# Redesigning an antibody against a Nitratiruptor nucleotidyltransferase domain

The target was a polymerase beta nucleotidyltransferase domain-containing protein from an unclassified Nitratiruptor, possibly just one domain of it: MFDKSTIVEKLKSYFSTKQEIKFAYLFGSVASDKAFSLSDIDIAVMCSKKCNVMELMAQLSYLLKFDEVEVVDLSQTHNLRLIKEIIQKGIVLKDSPTREEWELQKYHQALDFINHTKVIYGY

The starting antibody Fv, with heavy chain (HC) and light chain (LC) each numbered sequentially: VH: EVQLVQSGAEVKKPGESLKISCRGSGYSFTNSRIGWVRQMPGKGLEWMGIIFVGYNDARYSPSFQGQVTISADKSINTAYLQWSSLKASDTAMYYCARLNSDYSALAGSLQYWGQGTLVTVSS VL: DIQMTQSPSSLSASVGDRVTITCRASQSVLMGLNWYQQKPGKTPKLLIYAISNLQSGVPSRFSGSGSGTDFTLTISSLQPEDFATYYCQQALYSGGMSFGQGTKVEIK

Computed backbone of the complex, before any changes:
Amino acid sequence: MFDKSTIVEKLKSYFSTKQEIKFAYLFGSVASDKAFSLSDIDIAVMCSKKCNVMELMAQLSYLLKFDEVEVVDLSQTHNLRLIKEIIQKGIVLKDSPTREEWELQKYHQALDFINHTKVIYGY
Amino acid sequence: EVQLVQSGAEVKKPGESLKISCRGSGYSFTNSRIGWVRQMPGKGLEWMGIIFVGYNDARYSPSFQGQVTISADKSINTAYLQWSSLKASDTAMYYCARLNSDYSALAGSLQYWGQGTLVTVSS
Amino acid sequence: DIQMTQSPSSLSASVGDRVTITCRASQSVLMGLNWYQQKPGKTPKLLIYAISNLQSGVPSRFSGSGSGTDFTLTISSLQPEDFATYYCQQALYSGGMSFGQGTKVEIK
């Protein structure tokens, strides 16, 4: 596995050429500097249309010379705890104006979900 | 080396138009978000708004919506702040700043600052 | 919109003192709570980003902490060069950022 800074630079370069991808993140243990030799490389993507997750996994595994690359399609997941983690701790690999609006909406949804049984008044 | 260089001080009369500039170097300007911050004499910092340079997408603080225009010219790596009709209350120091692009938009910090442009509006 | 209120508005302290500045948000801050230093006649400078992360080149005597609506900037041992105004800033979204009103730190 390449070191984190090399992984980030290769991924930023890769995603900069992908017009169909609106935004993307590196998340999980590699993004938080907690990776072990058995850790996955975890990548989240938002596409203009449905993501081709299998093609992305294959291309990214080849780029990174590493087999355990996981790709999450942000348009298909409703795992709000995971989405919150990605927003809080992820490294942005590709940015766009739609990312900001999506993050605001999804982070509020995640907070409401997690605190549903509690009084959540932003206090 | 990342630098933001602002245009020089301005002395204007009420009713005049003004466009001040913020020129970036030492980084990818097209992929940057450039923000504007006002500081009235003896007062604190006020967020005005931001432009997503590559998309020419400007967003404004509610207090400044309709009061100023934020724009950019990516061919010369320059962001602008513009008034169509200045008021005496527009007398202030104006800073541009580049937001950190490695993290969530919700964590946005102003990493690099221009030197400021003093605008004085008096009869 | 989130209003940020800093305490105190100003303070005087001696070199070597521990200084604490607080910042209270009108509602929960998502994750972007940042601190800036502005010396007289100078441009602002980022000190702390995302609550507790020290910006490169900032002395380790500066630290940030907090969660929810209550946040703190601490200077563990005040130095003469720390005479400045300090601002907290909440980053909700690009158009909705807001600053606290500032805390002026004077060295006795």

Nothing here was measured; every structure and every effect on binding is a prediction.

## Mutant 1

With HC R to Y at position 59, HC L to M at position 106 and LC Q to E at position 27, predicted binding diminished. HC L106 had rested against target E103, L104 and Y107; the methionine kept only Y107 and added I87 as the binder shifted. HC Y59 merely grazed target P97, and LC E27 made no lasting contact. The starting design remained the parent sequence.

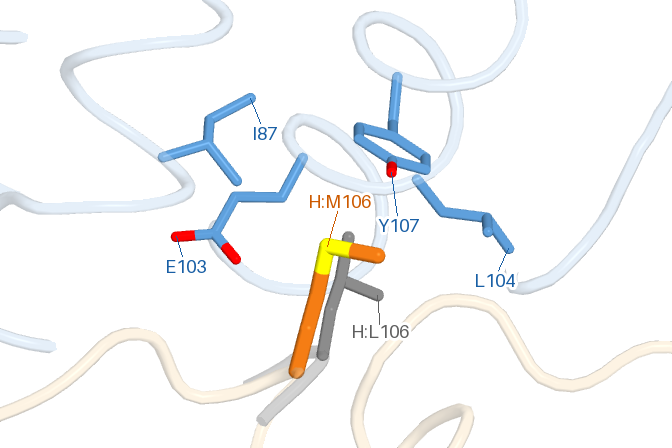
HC L to M at position 106 near target I87, E103, L104 and Y107, with the old side chain gray, the new one orange and target residues blue. Here and below, any dashes link polar atoms that lie close in one sampled model; the text counts only contacts that most of the models share.

## Mutant 2

Swapping in LC M to I at position 31 and LC S to I at position 94 gave a weaker predicted binder. LC I31 still leaned on target Q88 and added Y107. LC S94 had hydrogen-bonded to target E100 through both backbone and side chain. Isoleucine kept the backbone bond but offered the carboxylate hydrocarbon in place of a hydroxyl, a plausible cost.

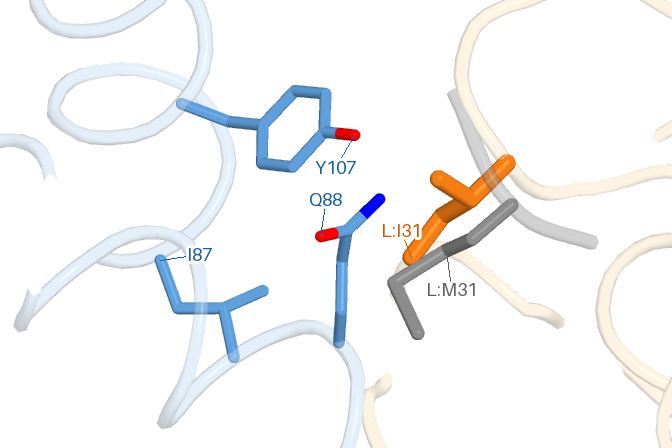
LC M to I at position 31, with target I87, Q88 and Y107.

## Mutant 3

With HC Y to W at position 103, HC S to G at position 104 and LC L to P at position 92, the binder was predicted to underperform the parent sequence. Lacking a side chain, HC G104 gave up serine's packing against target I87 and its hydrogen bond to E103. HC D102 also lost its backbone bond to target V92, perhaps because glycine loosened the loop. The other two positions only skimmed the target, before and after.

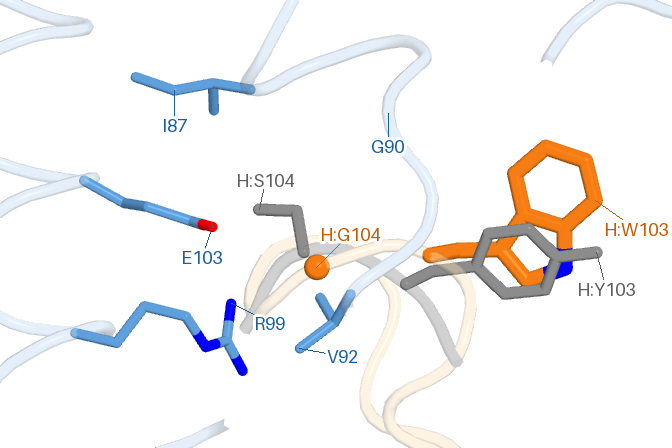
HC S to G at position 104 and Y to W at position 103, with target I87, G90, V92, R99 and E103.

## Mutant 4

In the presence of HC S to P at position 104 and LC M to I at position 31, predicted binding fell. Proline kept the contact with target I87 and added G90, but could not hydrogen-bond to E103. HC L106 also reached target I87, while LC I31 stayed against Q88. That isoleucine had appeared in mutant 2 as well, so the proline was not necessarily responsible.

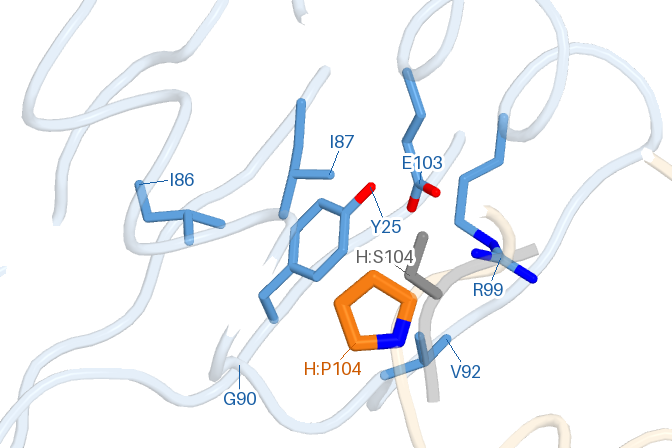
HC S to P at position 104, with target residues including I87, G90 and E103.

## Mutant 5

Introducing HC D to Y at position 57, HC S to G at position 101 and LC L to F at position 30 weakened predicted binding. HC Y57 settled against target P97, which aspartate had only brushed, and HC position 101 stayed barely in reach of V92. LC F30 kept target Y107 but traded H108 for Q88. These contacts did not clearly explain the decline.

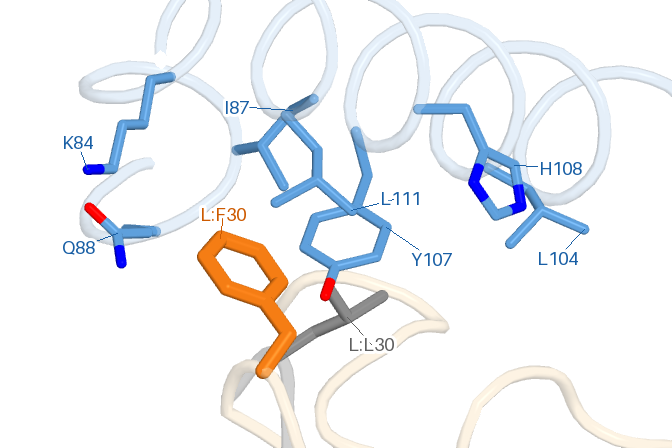
LC L to F at position 30, with target residues including Q88, Y107 and H108.

## Mutant 6

With HC R to Q at position 33 and LC L to I at position 30, the binder was predicted to trail the parent sequence. LC I30 covered target Y107 and H108 as leucine had. HC Q33 reduced a salt bridge with target D95 to a neutral hydrogen bond. It also removed a positive charge near target R99, but the attraction to D95 may have mattered more than that repulsion.

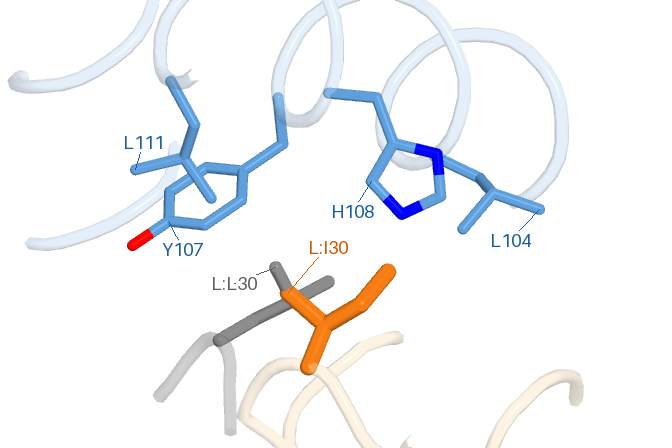
LC L to I at position 30, with target L104, Y107, H108 and L111.

## Mutant 7

With HC L to P at position 106 and LC Y to S at position 93, predicted binding dropped sharply. The old side chains had together covered target E100, E103, L104 and Y107, along one helix. Shrinking both probably stripped away much of that packing, and proline may have distorted the loop. The mutant could not be placed reliably on the target, so its contacts were unknown.

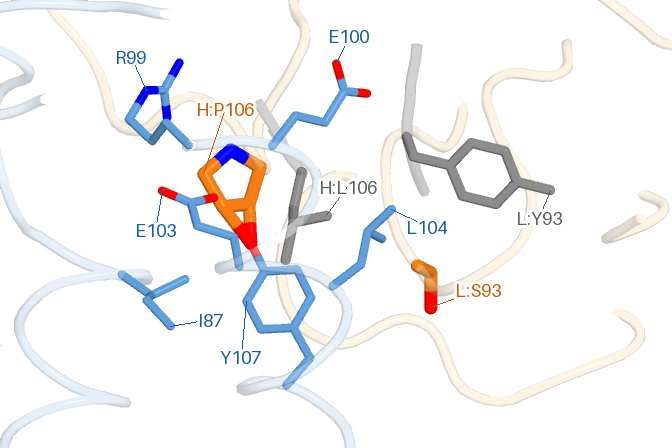
HC L to P at position 106 and LC Y to S at position 93, with target residues including E100, E103, L104 and Y107.

## Mutant 8

Swapping in three HC changes, S to P at position 104, A to F at position 105 and L to M at position 106, gave a much stronger predicted binder. HC P104 nestled among target Y25, I87, G90 and V92, a largely nonpolar patch suited to its compact ring. HC F105 kept alanine's contact with target E100 and backbone bond to E103, and added packing against R99. HC M106 lay against target I87 and Y107.

The proline and methionine had each appeared in a weaker mutant, so the gain may have needed the phenylalanine or the whole combination. All three were carried forward in the new parent sequence.

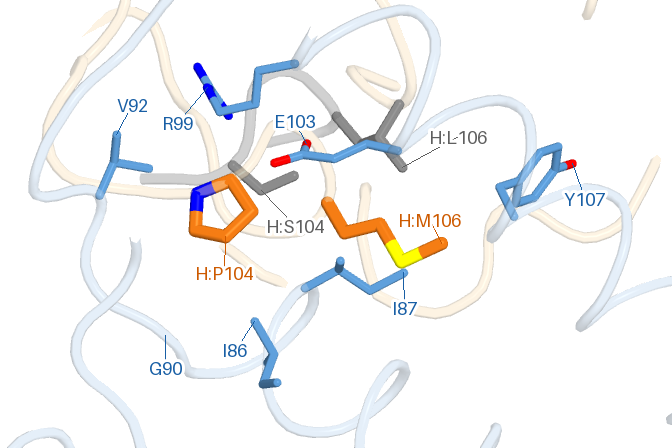
HC S to P at position 104 and L to M at position 106, with target residues including I87, G90, V92 and Y107.

## Mutant 9

With three HC changes, D to H at position 57, D to N at position 102 and A to R at position 107, the binder was predicted to fall far behind the parent sequence. HC N102 kept the backbone bond to target V92, but the salt bridge with K12 became a neutral hydrogen bond. HC H57 gained packing against target P97, and HC R107 bonded to the backbone of Q88. The lost charge pair was a likely cost, though it was not tested alone.

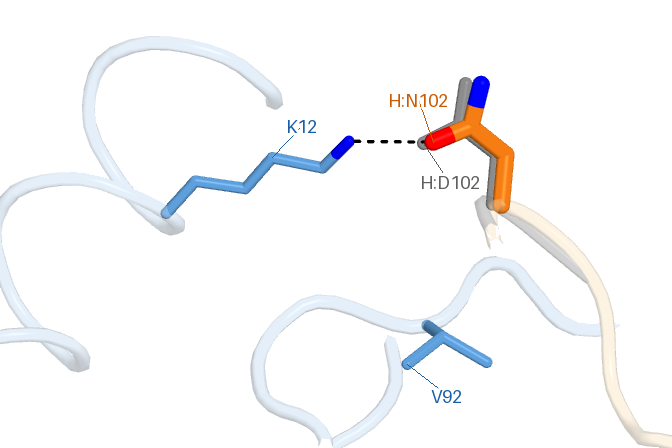
HC D to N at position 102, with target K12 and V92.

## Mutant 10

In the presence of HC F to W at position 105, LC L to E at position 92 and LC S to Y at position 94, predicted binding was greatly diminished. Perhaps too bulky, HC W105 left target R99 and E100, lost the backbone bond to E103 and only grazed I87 and Q88. LC position 92 moved from target Y107 to L104, setting a charge against a nonpolar side chain. LC Y94 kept its side-chain bond to target E100 but lost the backbone one.

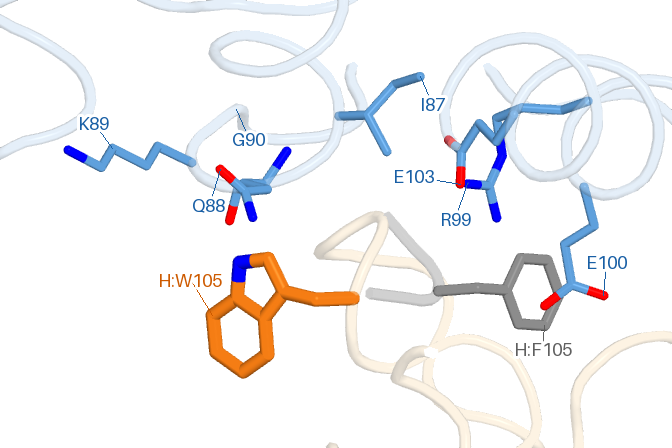
HC F to W at position 105, with target residues including I87, Q88, R99, E100 and E103.

## Mutant 11

Introducing HC F to M at position 105, LC S to N at position 28 and LC S to T at position 94 left predicted binding about level with the parent sequence. HC M105 lost target R99 but held on to E100 and the backbone bond to E103. LC T94, with a hydroxyl like serine's, preserved both bonds to target E100. LC N28 kept a backbone bond to target Y107 and added contact with L111. None of these changes was kept.

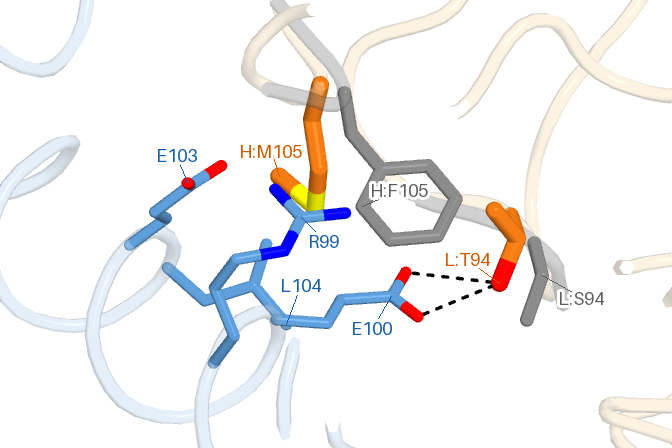
HC F to M at position 105 and LC S to T at position 94, with target R99, E100, E103 and L104.

## Mutant 12

With HC S to G at position 109 and LC Y to L at position 93, the binder was predicted to outbind the parent sequence. LC Y93 had rested on target L104; leucine instead lay against E100 and bonded to it through the backbone. LC L92 gained target E100 and L104, and HC F105 also reached L104, suggesting a closer fit around that helix. HC position 109 had no stable contact either way, though glycine may have helped the loop adjust. Both changes joined the parent sequence.

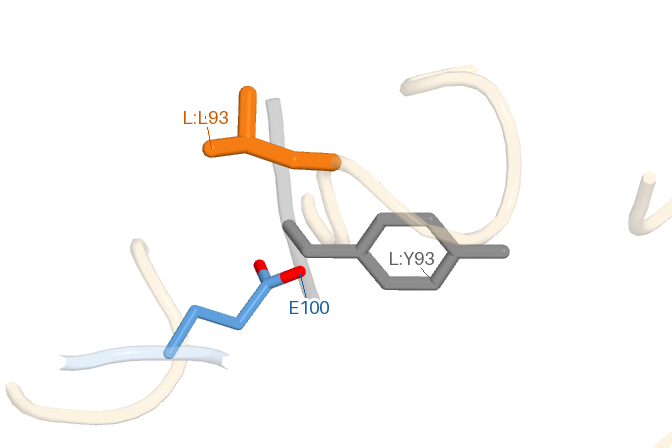
LC Y to L at position 93 beside target E100, with the old binder overlaid on the new pose.

## Mutant 13

With HC D to G at position 57, HC S to V at position 101 and LC L to E at position 93, predicted binding fell steeply. LC E93 left target E100 for L104 and H108, plausibly because the two glutamates repelled each other. The binder shifted, and HC F52 came away from target D95 and S96. Both changed HC positions had made only glancing contacts, which dwindled further.

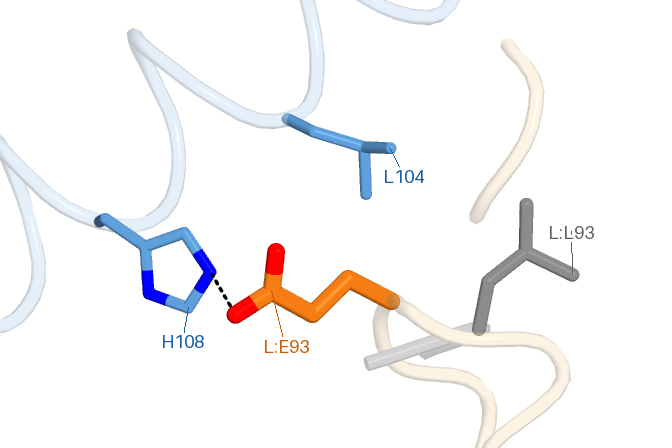
LC L to E at position 93 near target L104 and H108, with the old binder overlaid on the new pose.

## Mutant 14

Swapping in HC F to Y at position 52, HC Y to L at position 55 and LC A to D at position 91 gave a far weaker predicted binder. HC Y52 still covered target D95, S96 and P97, and HC L55 kept P97 and added S96. LC A91 had brushed target E100, whereas aspartate made no lasting contact. HC M106 and LC L92 lost E100 too, consistent with charge repulsion, and HC R33 lost a bond to the backbone of target S96.

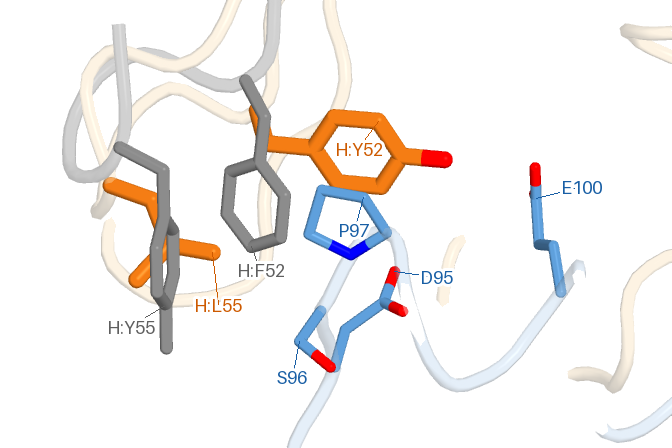
HC F to Y at position 52 and Y to L at position 55, with target D95, S96, P97 and E100.

## Mutant 15

With HC R to M at position 59 and HC P to W at position 104, the binder was predicted to lag far behind the parent sequence. Tryptophan seemed too large for proline's niche: it kept target I87 but abandoned Y25, G90 and V92 for Q88 and Y107. Neighboring HC F105, which had come to rest on target I87 and Y107, lost both. HC M59 gave up only a faint contact with target P97.

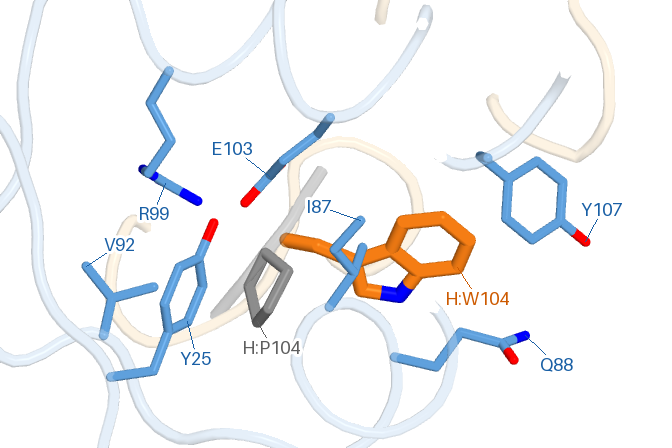
HC P to W at position 104, with target residues including Y25, I87, Q88, V92 and Y107.

## Mutant 16

In the presence of HC F to Y at position 105 and LC L to I at position 92, predicted binding was essentially unaffected. HC Y105 retained target E103 and L104 and added a backbone bond to R99, but lost I87 and Y107. LC I92 kept target L104 but not E100. The new bond may have offset the lost packing, and the parent sequence stood.

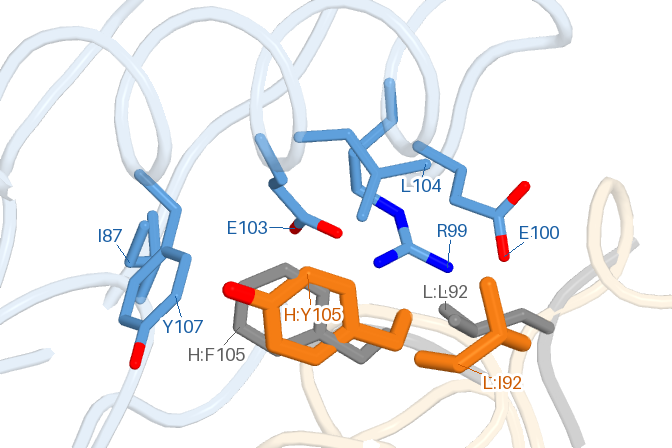
HC F to Y at position 105 and LC L to I at position 92, with target I87, R99, E100, E103, L104 and Y107.

## The final design and what this target wants

Mutant 12 was the best overall, with a confidently modelled interface and far better predicted binding than the start. It carried the new HC P104, F105, M106 and G109, plus LC L93.

Its sequence: VH: EVQLVQSGAEVKKPGESLKISCRGSGYSFTNSRIGWVRQMPGKGLEWMGIIFVGYNDARYSPSFQGQVTISADKSINTAYLQWSSLKASDTAMYYCARLNSDYPFMAGGLQYWGQGTLVTVSS VL: DIQMTQSPSSLSASVGDRVTITCRASQSVLMGLNWYQQKPGKTPKLLIYAISNLQSGVPSRFSGSGSGTDFTLTISSLQPEDFATYYCQQALLSGGMSFGQGTKVEIK

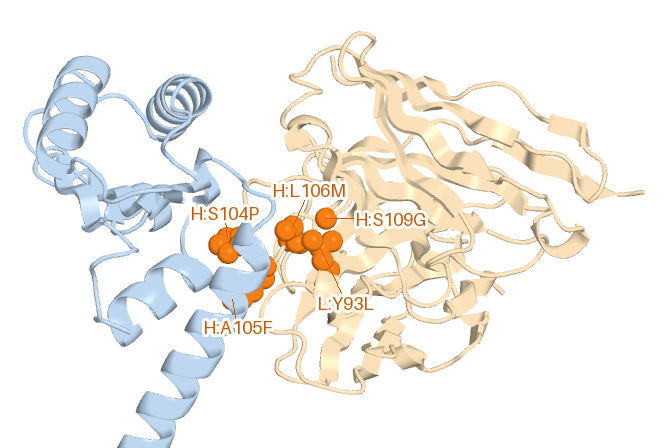
The whole final complex, with the target pale blue, the binder pale orange and side chains that differ from the start as orange spheres.

The predictions favored a nonpolar tip on the third HC loop: compact P104 against target Y25, I87, G90 and V92, F105 along the helix bearing E103, L104 and Y107, and M106 beside E100. Methionine or tyrosine at HC 105 appeared tolerable. Around that tip, they favored two charge pairs, HC D102 with target K12 and HC R33 with target D95, and the aromatic HC F52 and Y55 over the target's D95 to P97 loop.

On the LC, the preferred set was leucine at 30 against target Y107, aliphatic residues at 92 and 93, and a small hydroxyl side chain at 94, with the backbones of 93 and 94 bonding to target E100.

Because changes always came in groups, the warnings are inferences. The predictions argued against tryptophan at HC 104 or 105, neutralizing either salt bridge, shrinking HC 106 and LC 93 together, and placing acidic side chains at LC 91 to 93, close to target E100.